Biochemist: Which surface does this 92-residue minibinder cover on its target, a lipocalin-like domain-containing protein from Cytophagales?

Target: MKRHFVALLALTLLSVACKKGEATVIDPTVETPGNVPSNPSTPSTGKTPAELVGKWSYGLFSPTNFWDYTGTYAGNAYEQALVFDIHEDGTYEEYVINSTTAYNCRTEAYTYFKGRIIVDASKHSFVITPSSGKYRGFYSCAPKSNIDRAAKSNELIQEQMNYQVENGKVAIKLSDAENPQGVRLKAITW

Starting binder: MSDEEFFELTDLLKEGMPEGVPFPKKQRKKFLEKVKKSPELKKEVLEILSPEEIKKILEMAKKNPKKMGRQLVMNPKIRKAIKVVLKEVKKN

This is the structural model for those sequences.
Amino acid sequence: MKRHFVALLALTLLSVACKKGEATVIDPTVETPGNVPSNPSTPSTGKTPAELVGKWSYGLFSPTNFWDYTGTYAGNAYEQALVFDIHEDGTYEEYVINSTTAYNCRTEAYTYFKGRIIVDASKHSFVITPSSGKYRGFYSCAPKSNIDRAAKSNELIQEQMNYQVENGKVAIKLSDAENPQGVRLKAITW
Amino acid sequence: MSDEEFFELTDLLKEGMPEGVPFPKKQRKKFLEKVKKSPELKKEVLEILSPEEIKKILEMAKKNPKKMGRQLVMNPKIRKAIKVVLKEVKKN
């Protein structure tokens, strides 16, 4: 079914934060733009607990390869990475890579966001509030459709996650309501 | 779960894309014909993801593509479903 647009939905529409740029319906109690209710229940210190500070990765990751506009094509049919670079000053960066190959066409999606992170160590949770982001997409069979654009203001959606820190800070496990089992991210350097 | 929702899910999982590109029409047509002729694929995916989970995934992909992209990596049930779909694609 063309209207069904499975391809359109899977490729363009589902990831097109543009259409959904308004995510104003995420949490109406808080998401009045620019007017965060003054709720002092969580300290807004700008300081991240030392146990969370670091570079944490699921999957292989190189910032050079991530930012290289032309990318390096690898032969694997499916490659993924999830990286959080969490800073002591209460900021974070997030990198996501999803790459697949189907019918000799490679699709690579590189998503980057940065912003503030506020940690509630007593609950082992944090809230990330992106201040900017970037979507890049590379399509070997349709390079004219490559995407390189900034996230729109209505795509800067706040999210809450839970965390567990492994002994010696060798890894963290991140989880949320959609995935309570979580995923393990190893400590890395670059 | 309707066939249309299943096709949307399989395309999302096969492409792995938070930001889409036009899927070449010829390859999309071949993929959809395989999906229609593979009742085992739908059964296998439904053993991993319930219809309710699939609806939430499709809604998330529409409303919050950033989070959807993270879930493609972070969620082991979704990763397992991706492998199932990609295996079907590689059967030729």
């Amino acid at each position: 079914m063309k209207r069904h647009f499975v391809a359109l939905l899977a490729l363009t529409l589902l990831s097109v934060a543009c259409k959904k740029g308004e995510a104003t319906v995420i949490d109406p109690t808080v998401e009045t733009p620019g007017n965060v209710p003054s709720n002092p229940s969580t300290p807004s210190t700008g300081k991240t607990p030392a146990e969370l500070v670091g570079k944490w990765s699921y999957g292989l990751f190189s910032p050079t390869n991530f930012w290289d506009y032309t990318g390096t094509y690898a032969g694997n049919a499916y490659e993924q990475a999830l990286v959080f670079d969490i800073h002591e000053d209460g900021t974070y960066e997030e990198y996501v890579i999803n790459s697949t190959t189907a019918y000799n066409c490679r699709t690579e999606a590189y998503t980057y966001f940065k912003g503030r992170i506020i940690v509630d160590a007593s609950k082992h949770s944090f809230v990330i509030t992106p201040s900017s982001g970037k979507y890049r997409g590379f399509y070997s069979c349709a390079p004219k459709s490559n995407i390189d654009r900034a996230a729109k203001s209505n795509e800067l959606i706040q999210e809450q996650m839970n965390y567990q820190v492994e002994n010696g800070k060798v890894a963290i496990k991140l989880s949320d309501a959609e995935n309570p089992q979580g995923v393990r991210l190893k400590a890395i350097t670059w | 779960m309707s066939d249309e929702e299943f096709f949307e899910l399989t395309d999302l999982l096969k492409e792995g894309m938070p930001e889409g590109v036009p899927f070449p029409k010829k390859q999309r047509k071949k993929f959809l014909e395989k999906v229609k002729k593979s009742p085992e694929l739908k059964k296998e995916v439904l053993e991993i993801l319930s219809p309710e989970e699939i609806k939430k995934i499709l809604e998330m992909a529409k409303k919050n593509p950033k989070k959807m992209g993270r879930q493609l990596v972070m969620n082991p049930k979704i990763r397992k479903a991706i492998k199932v779909v990609l295996k079907e694609v590689k059967k030729n």

Structural biologist: Mostly strands and adjoining loops, with aromatic patches and an acidic cluster. Structures and outcomes here are computed rather than measured, so read every binding effect as a prediction.

Biochemist: Binder Lys14 touches target Ala102 and makes a backbone hydrogen bond with Thr100. Is K14V tighter or looser?

Structural biologist: Tighter, by prediction, so it becomes the current lead. Valine keeps the bond and loses Ala102. The binder shifts, which may matter more than the local contacts.

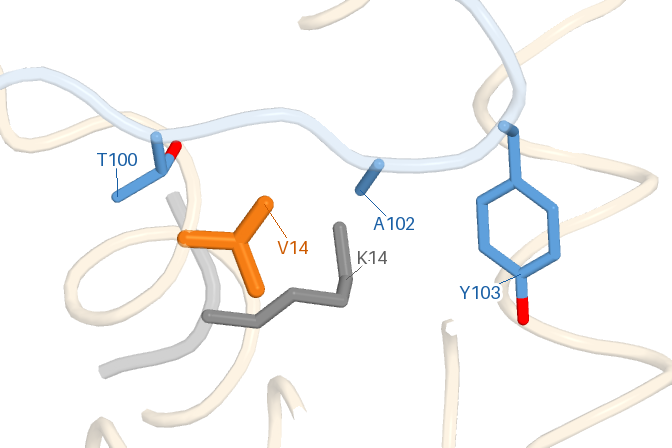
K14V, with the old side chain gray, the new one orange, and target Thr100, Ala102 and Tyr103 blue. The close-ups each come from a single predicted structure, whose polar contacts are dashed; only those that persist from model to model count as bonds in the text.

Biochemist: Binder Met74 rests against target Leu82, Met161 and Val183, and binder Arg79 against Gln80. Is M74R with R79M stronger or weaker?

Structural biologist: Far weaker in the model. Arg74 loses Leu82 and Met161, while Met79 meets target Asn98. A charge probably suits that hydrophobic patch poorly, though either substitution could contribute.

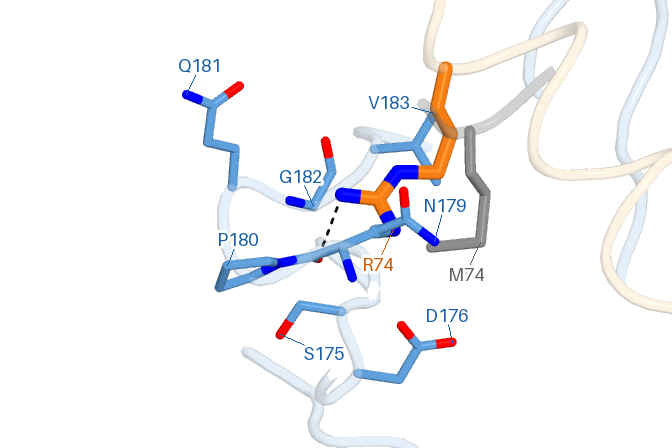
M74R near target Asn179, Gly182 and Val183.

Biochemist: Binder Glu19 forms a salt bridge with target Arg149, and binder Lys66 with Glu159. Does E19V plus K66R affect binding?

Structural biologist: It seems to: predicted binding weakens. Val19 trades its bridge for contact with target Tyr135, while Arg66 adds a bridge to Glu94. These contacts don't reveal which substitution hurts.

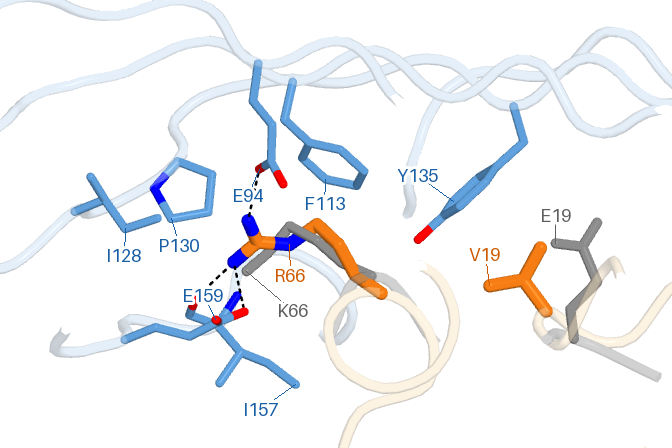
K66R and E19V with target Glu94, Tyr135 and Glu159.

Biochemist: Binder Arg70 bridges target Glu94 and Glu159 and touches Leu82 and Met161. Is binding lower or higher after R70K?

Structural biologist: Lower, as modelled. Lysine retains both bridges but exchanges Met161 for target Phe84 as the binder shifts. Arginine's broad, flat tip may matter beyond its charge.

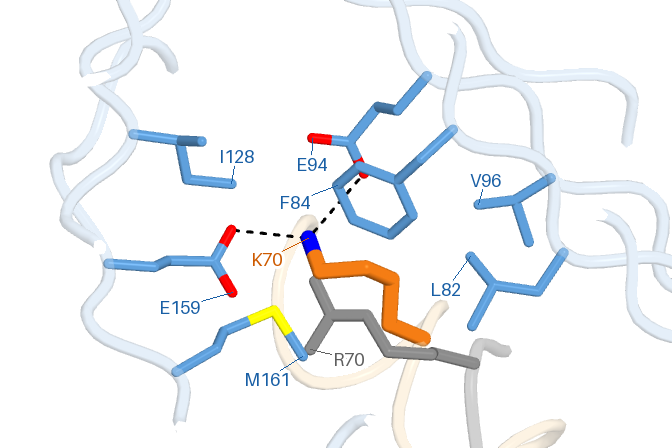
R70K among target Phe84, Glu94, Glu159 and Met161.

Biochemist: My budget only covers improvements. Binder Asn64 touches target Ile157 and hydrogen-bonds to Glu159; binder Gln71 bonds to Asp176. Does N64K with Q71R qualify?

Structural biologist: It doesn't; expected binding falls. Lys64 finds no lasting partner, and Arg71 pairs with target Glu178 instead. That bridge perhaps cannot repay the lost hydrogen bonds.

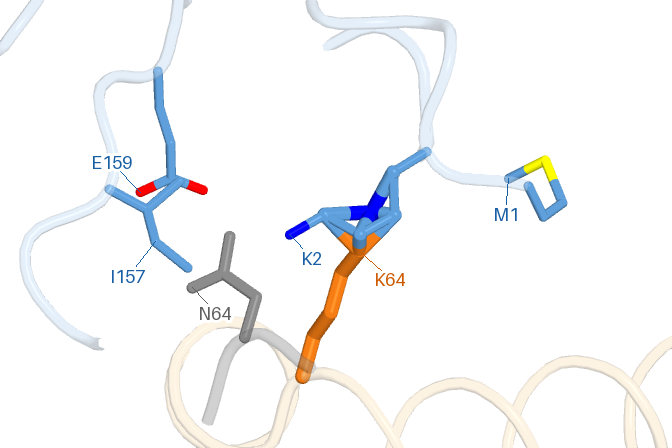
N64K near target Ile157 and Glu159.

Biochemist: Binder Phe31 leans on target Tyr103, and binder Arg70 holds its two glutamates. If I introduce F31V and R70N, does binding drop?

Structural biologist: Yes, sharply, in the prediction. Val31 still reaches Tyr103, but Asn70 offers only a hydrogen bond to target Glu94. Losing arginine's bridges is the likely cost, though this candidate doesn't isolate it.

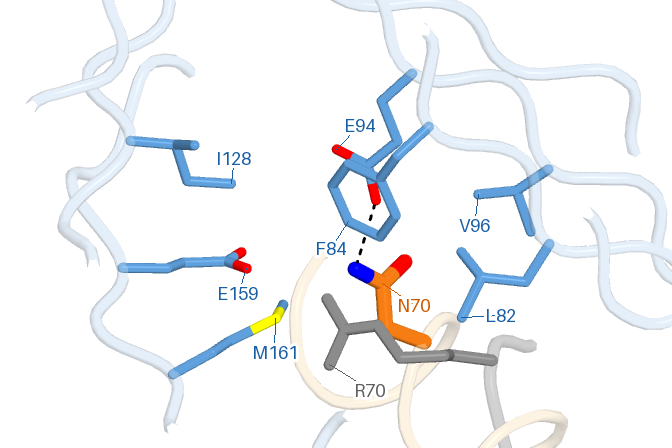
R70N with target Leu82, Glu94 and Glu159.

Biochemist: Binder Gly16, in a loop, just grazes target Asn98 and Ala109. Is G16S tighter or looser than the current lead?

Structural biologist: It is predicted to be looser. Serine makes no stable contact, and the binder repositions. The loop may need glycine's backbone freedom.

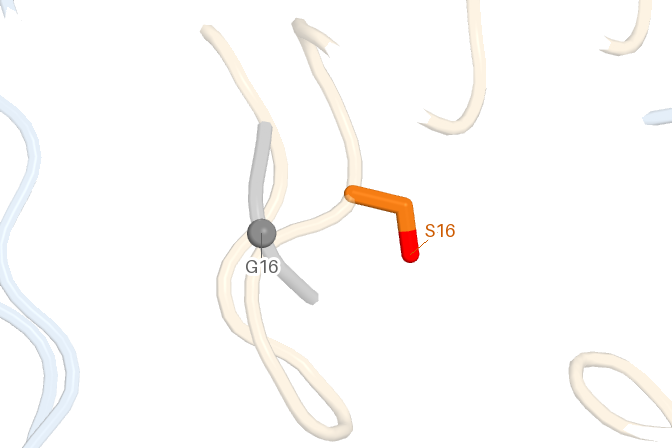
G16S, with the old binder overlaid on the new pose.

Biochemist: Binder Pro24 touches target Cys141 and Ala142, while binder Val73 nestles against Tyr58, Gln80, Ala81 and Leu82. Stronger or weaker with P24R and V73L?

Structural biologist: Neither; computed binding is about equal, so the current lead stays. Leu73 keeps the same neighbors and Arg24 disengages. Both may be tolerated, or their effects may cancel.

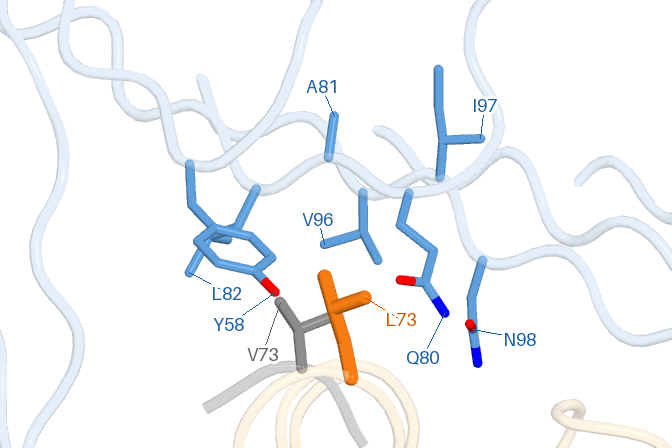
V73L against target Tyr58, Gln80 and Leu82.

Biochemist: Binder Leu13 brushes target Thr100, and binder Lys67 bridges to Glu178. Tell me whether L13Y with K67R matters.

Structural biologist: Apparently so: modelled binding weakens greatly. Tyr13 meets the target's own Leu13, and Arg67 bridges target Glu159, Asp176 and Glu178. However, the binder moves and its Val14 loses the Thr100 bond, so disruption elsewhere may outweigh the added bridges.

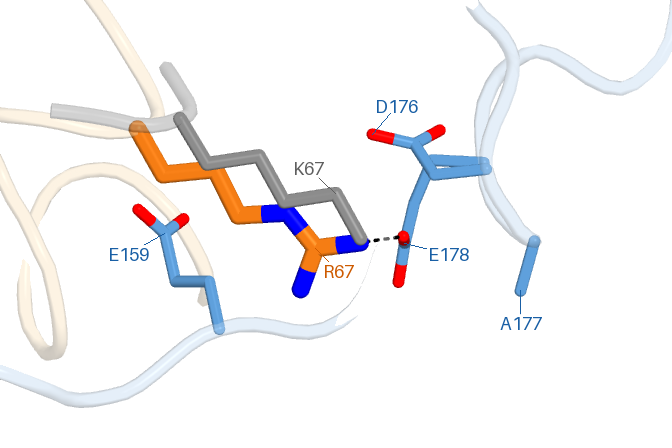
K67R near target Glu159, Asp176 and Glu178, with the old binder overlaid on the new pose.

Biochemist: Binder Glu15 only skims target Thr107, Tyr139 and their neighbors, while binder Glu19 pairs with Arg149. Is binding lower or higher after E15N with E19V?

Structural biologist: Higher, by prediction, and both carry forward. Asn15 gains a backbone hydrogen bond with Thr107 and also bonds to Tyr139, while Val19 contacts target Tyr135. A short, neutral amide plausibly fits better, but E19V also appeared in a losing pair, and neither substitution is seen alone.

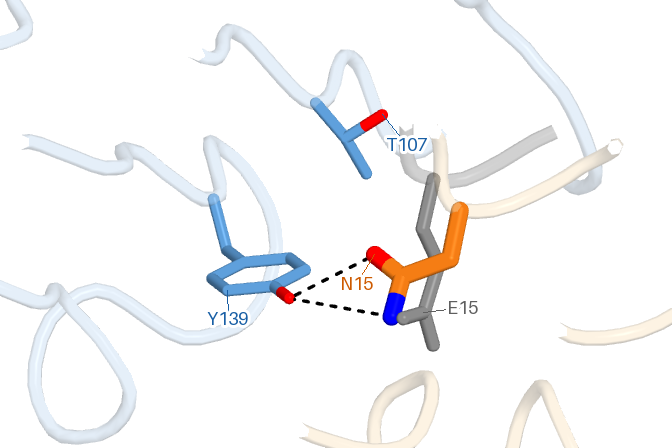
E15N beside target Thr107 and Tyr139.

Biochemist: Binder Met17 lies across target Thr107, Glu108, Ala109, Gly137 and Tyr139. Does M17K earn a place in my budget?

Structural biologist: No; computed binding declines. Lysine holds none of those contacts steadily, probably because its charged tip prefers water to the surface methionine covered.

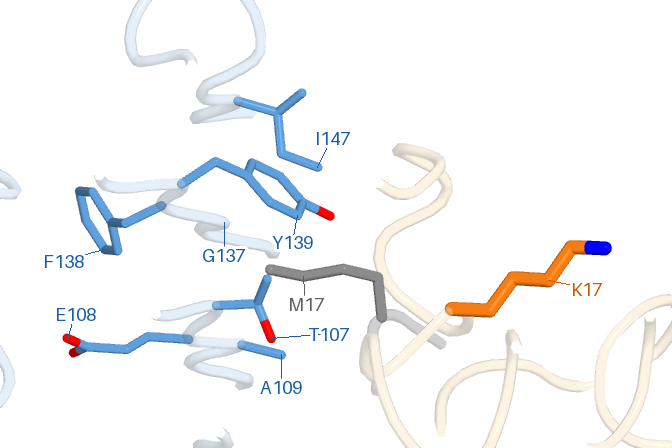
M17K near target Thr107, Ala109 and Tyr139.

Biochemist: Binder Val14 now scarcely reaches target Thr100, Ala102 and Thr107; binder Val73 contacts Tyr58, Gln80 and Asn98. With V14F and V73I, does binding go down?

Structural biologist: Yes, it is expected to drop. Phe14 engages target Thr100, Ala102 and Tyr103, and Ile73 swaps Asn98 for Ala81 and Leu82. Those contacts don't explain the decline, though binder Met74 does lose its backbone bond with target Asn179.

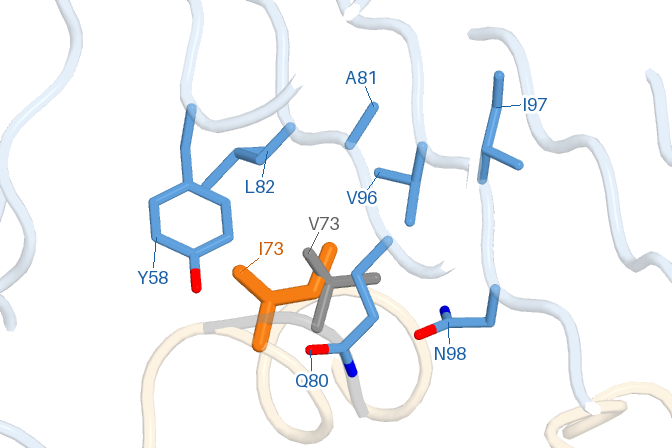
V73I among target Tyr58, Gln80, Leu82 and Asn98.

Biochemist: Binder Pro22 lightly touches target Tyr139, and binder Lys67 still bridges Glu178. Is P22L with K67H tighter or looser?

Structural biologist: Looser, the model says. Leu22 remains peripheral, and His67 hydrogen-bonds to target Glu159 and Glu178 without a salt bridge. Lost charge or a floppier loop could be responsible.

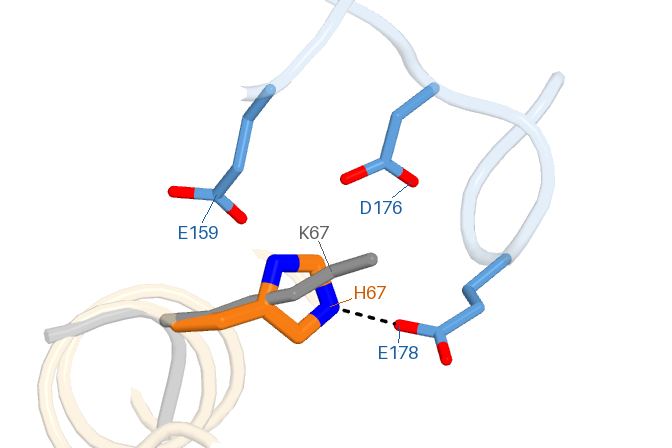
K67H with target Glu159, Asp176 and Glu178.

Biochemist: Binder Phe31 contacts target Tyr103, and binder Asn64 contacts Ile157. Pick the word for F31L with N64D: stronger or weaker?

Structural biologist: Stronger, as predicted, making this candidate the current lead. Both partners remain, and binder Gln27 gains target Cys105. Asp64 sits near the like-charged target Glu159, normally a penalty, so the contacts offer no clear explanation.

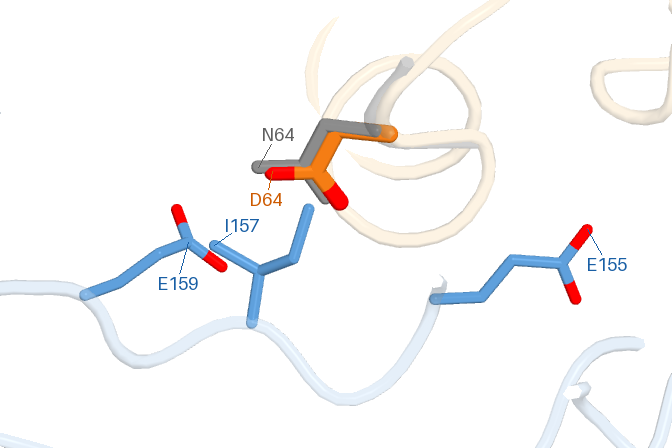
N64D beside target Glu155, Ile157 and Glu159.

Biochemist: With binder Leu31 on target Tyr103 and binder Asp64 on Ile157, does L31K plus D64H change binding?

Structural biologist: It appears to: predicted binding weakens. Both contacts survive and the like-charge pairing disappears, but binder Met17 loses target Glu108 and Tyr139. That rearrangement, or lysine's poorer hydrophobic fit, might account for it.

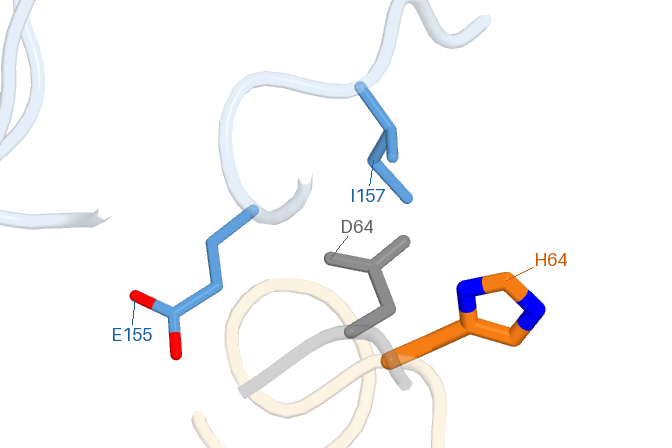
D64H near target Glu155 and Ile157.

Biochemist: Which candidate comes out best overall?

Structural biologist: The one carrying K14V, E15N, E19V, F31L and N64D, predicted to bind far better than the start, with a confidently modelled interface.

Its sequence: MSDEEFFELTDLLVNGMPVGVPFPKKQRKKLLEKVKKSPELKKEVLEILSPEEIKKILEMAKKDPKKMGRQLVMNPKIRKAIKVVLKEVKKN

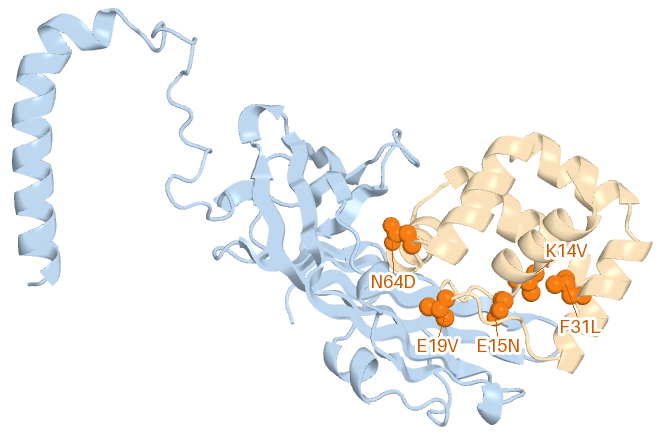
The final complex, target pale blue and binder pale orange, with substituted side chains as orange spheres.

Biochemist: So what does this target want from a binder?

Structural biologist: The predictions favor binder Lys66, Lys67 and Arg70 facing target Glu94, Glu159 and Glu178, with arginine preferred to lysine at 70. They favor hydrophobic side chains on the strands: binder Met17 over target Ala109 and Tyr139, and binder Val73 and Met74 around target Tyr58 and Leu82. Binder positions 14 and 16 do best with valine and glycine, while Asn15 with Val19, and Leu31 with Asp64, are supported only as pairs.

They disfavor candidates that put charges in place of those methionines or shorten Arg70. Extra salt bridges are no guarantee either: the candidates with arginine at 66 or 67 gain them, yet are predicted to bind less well.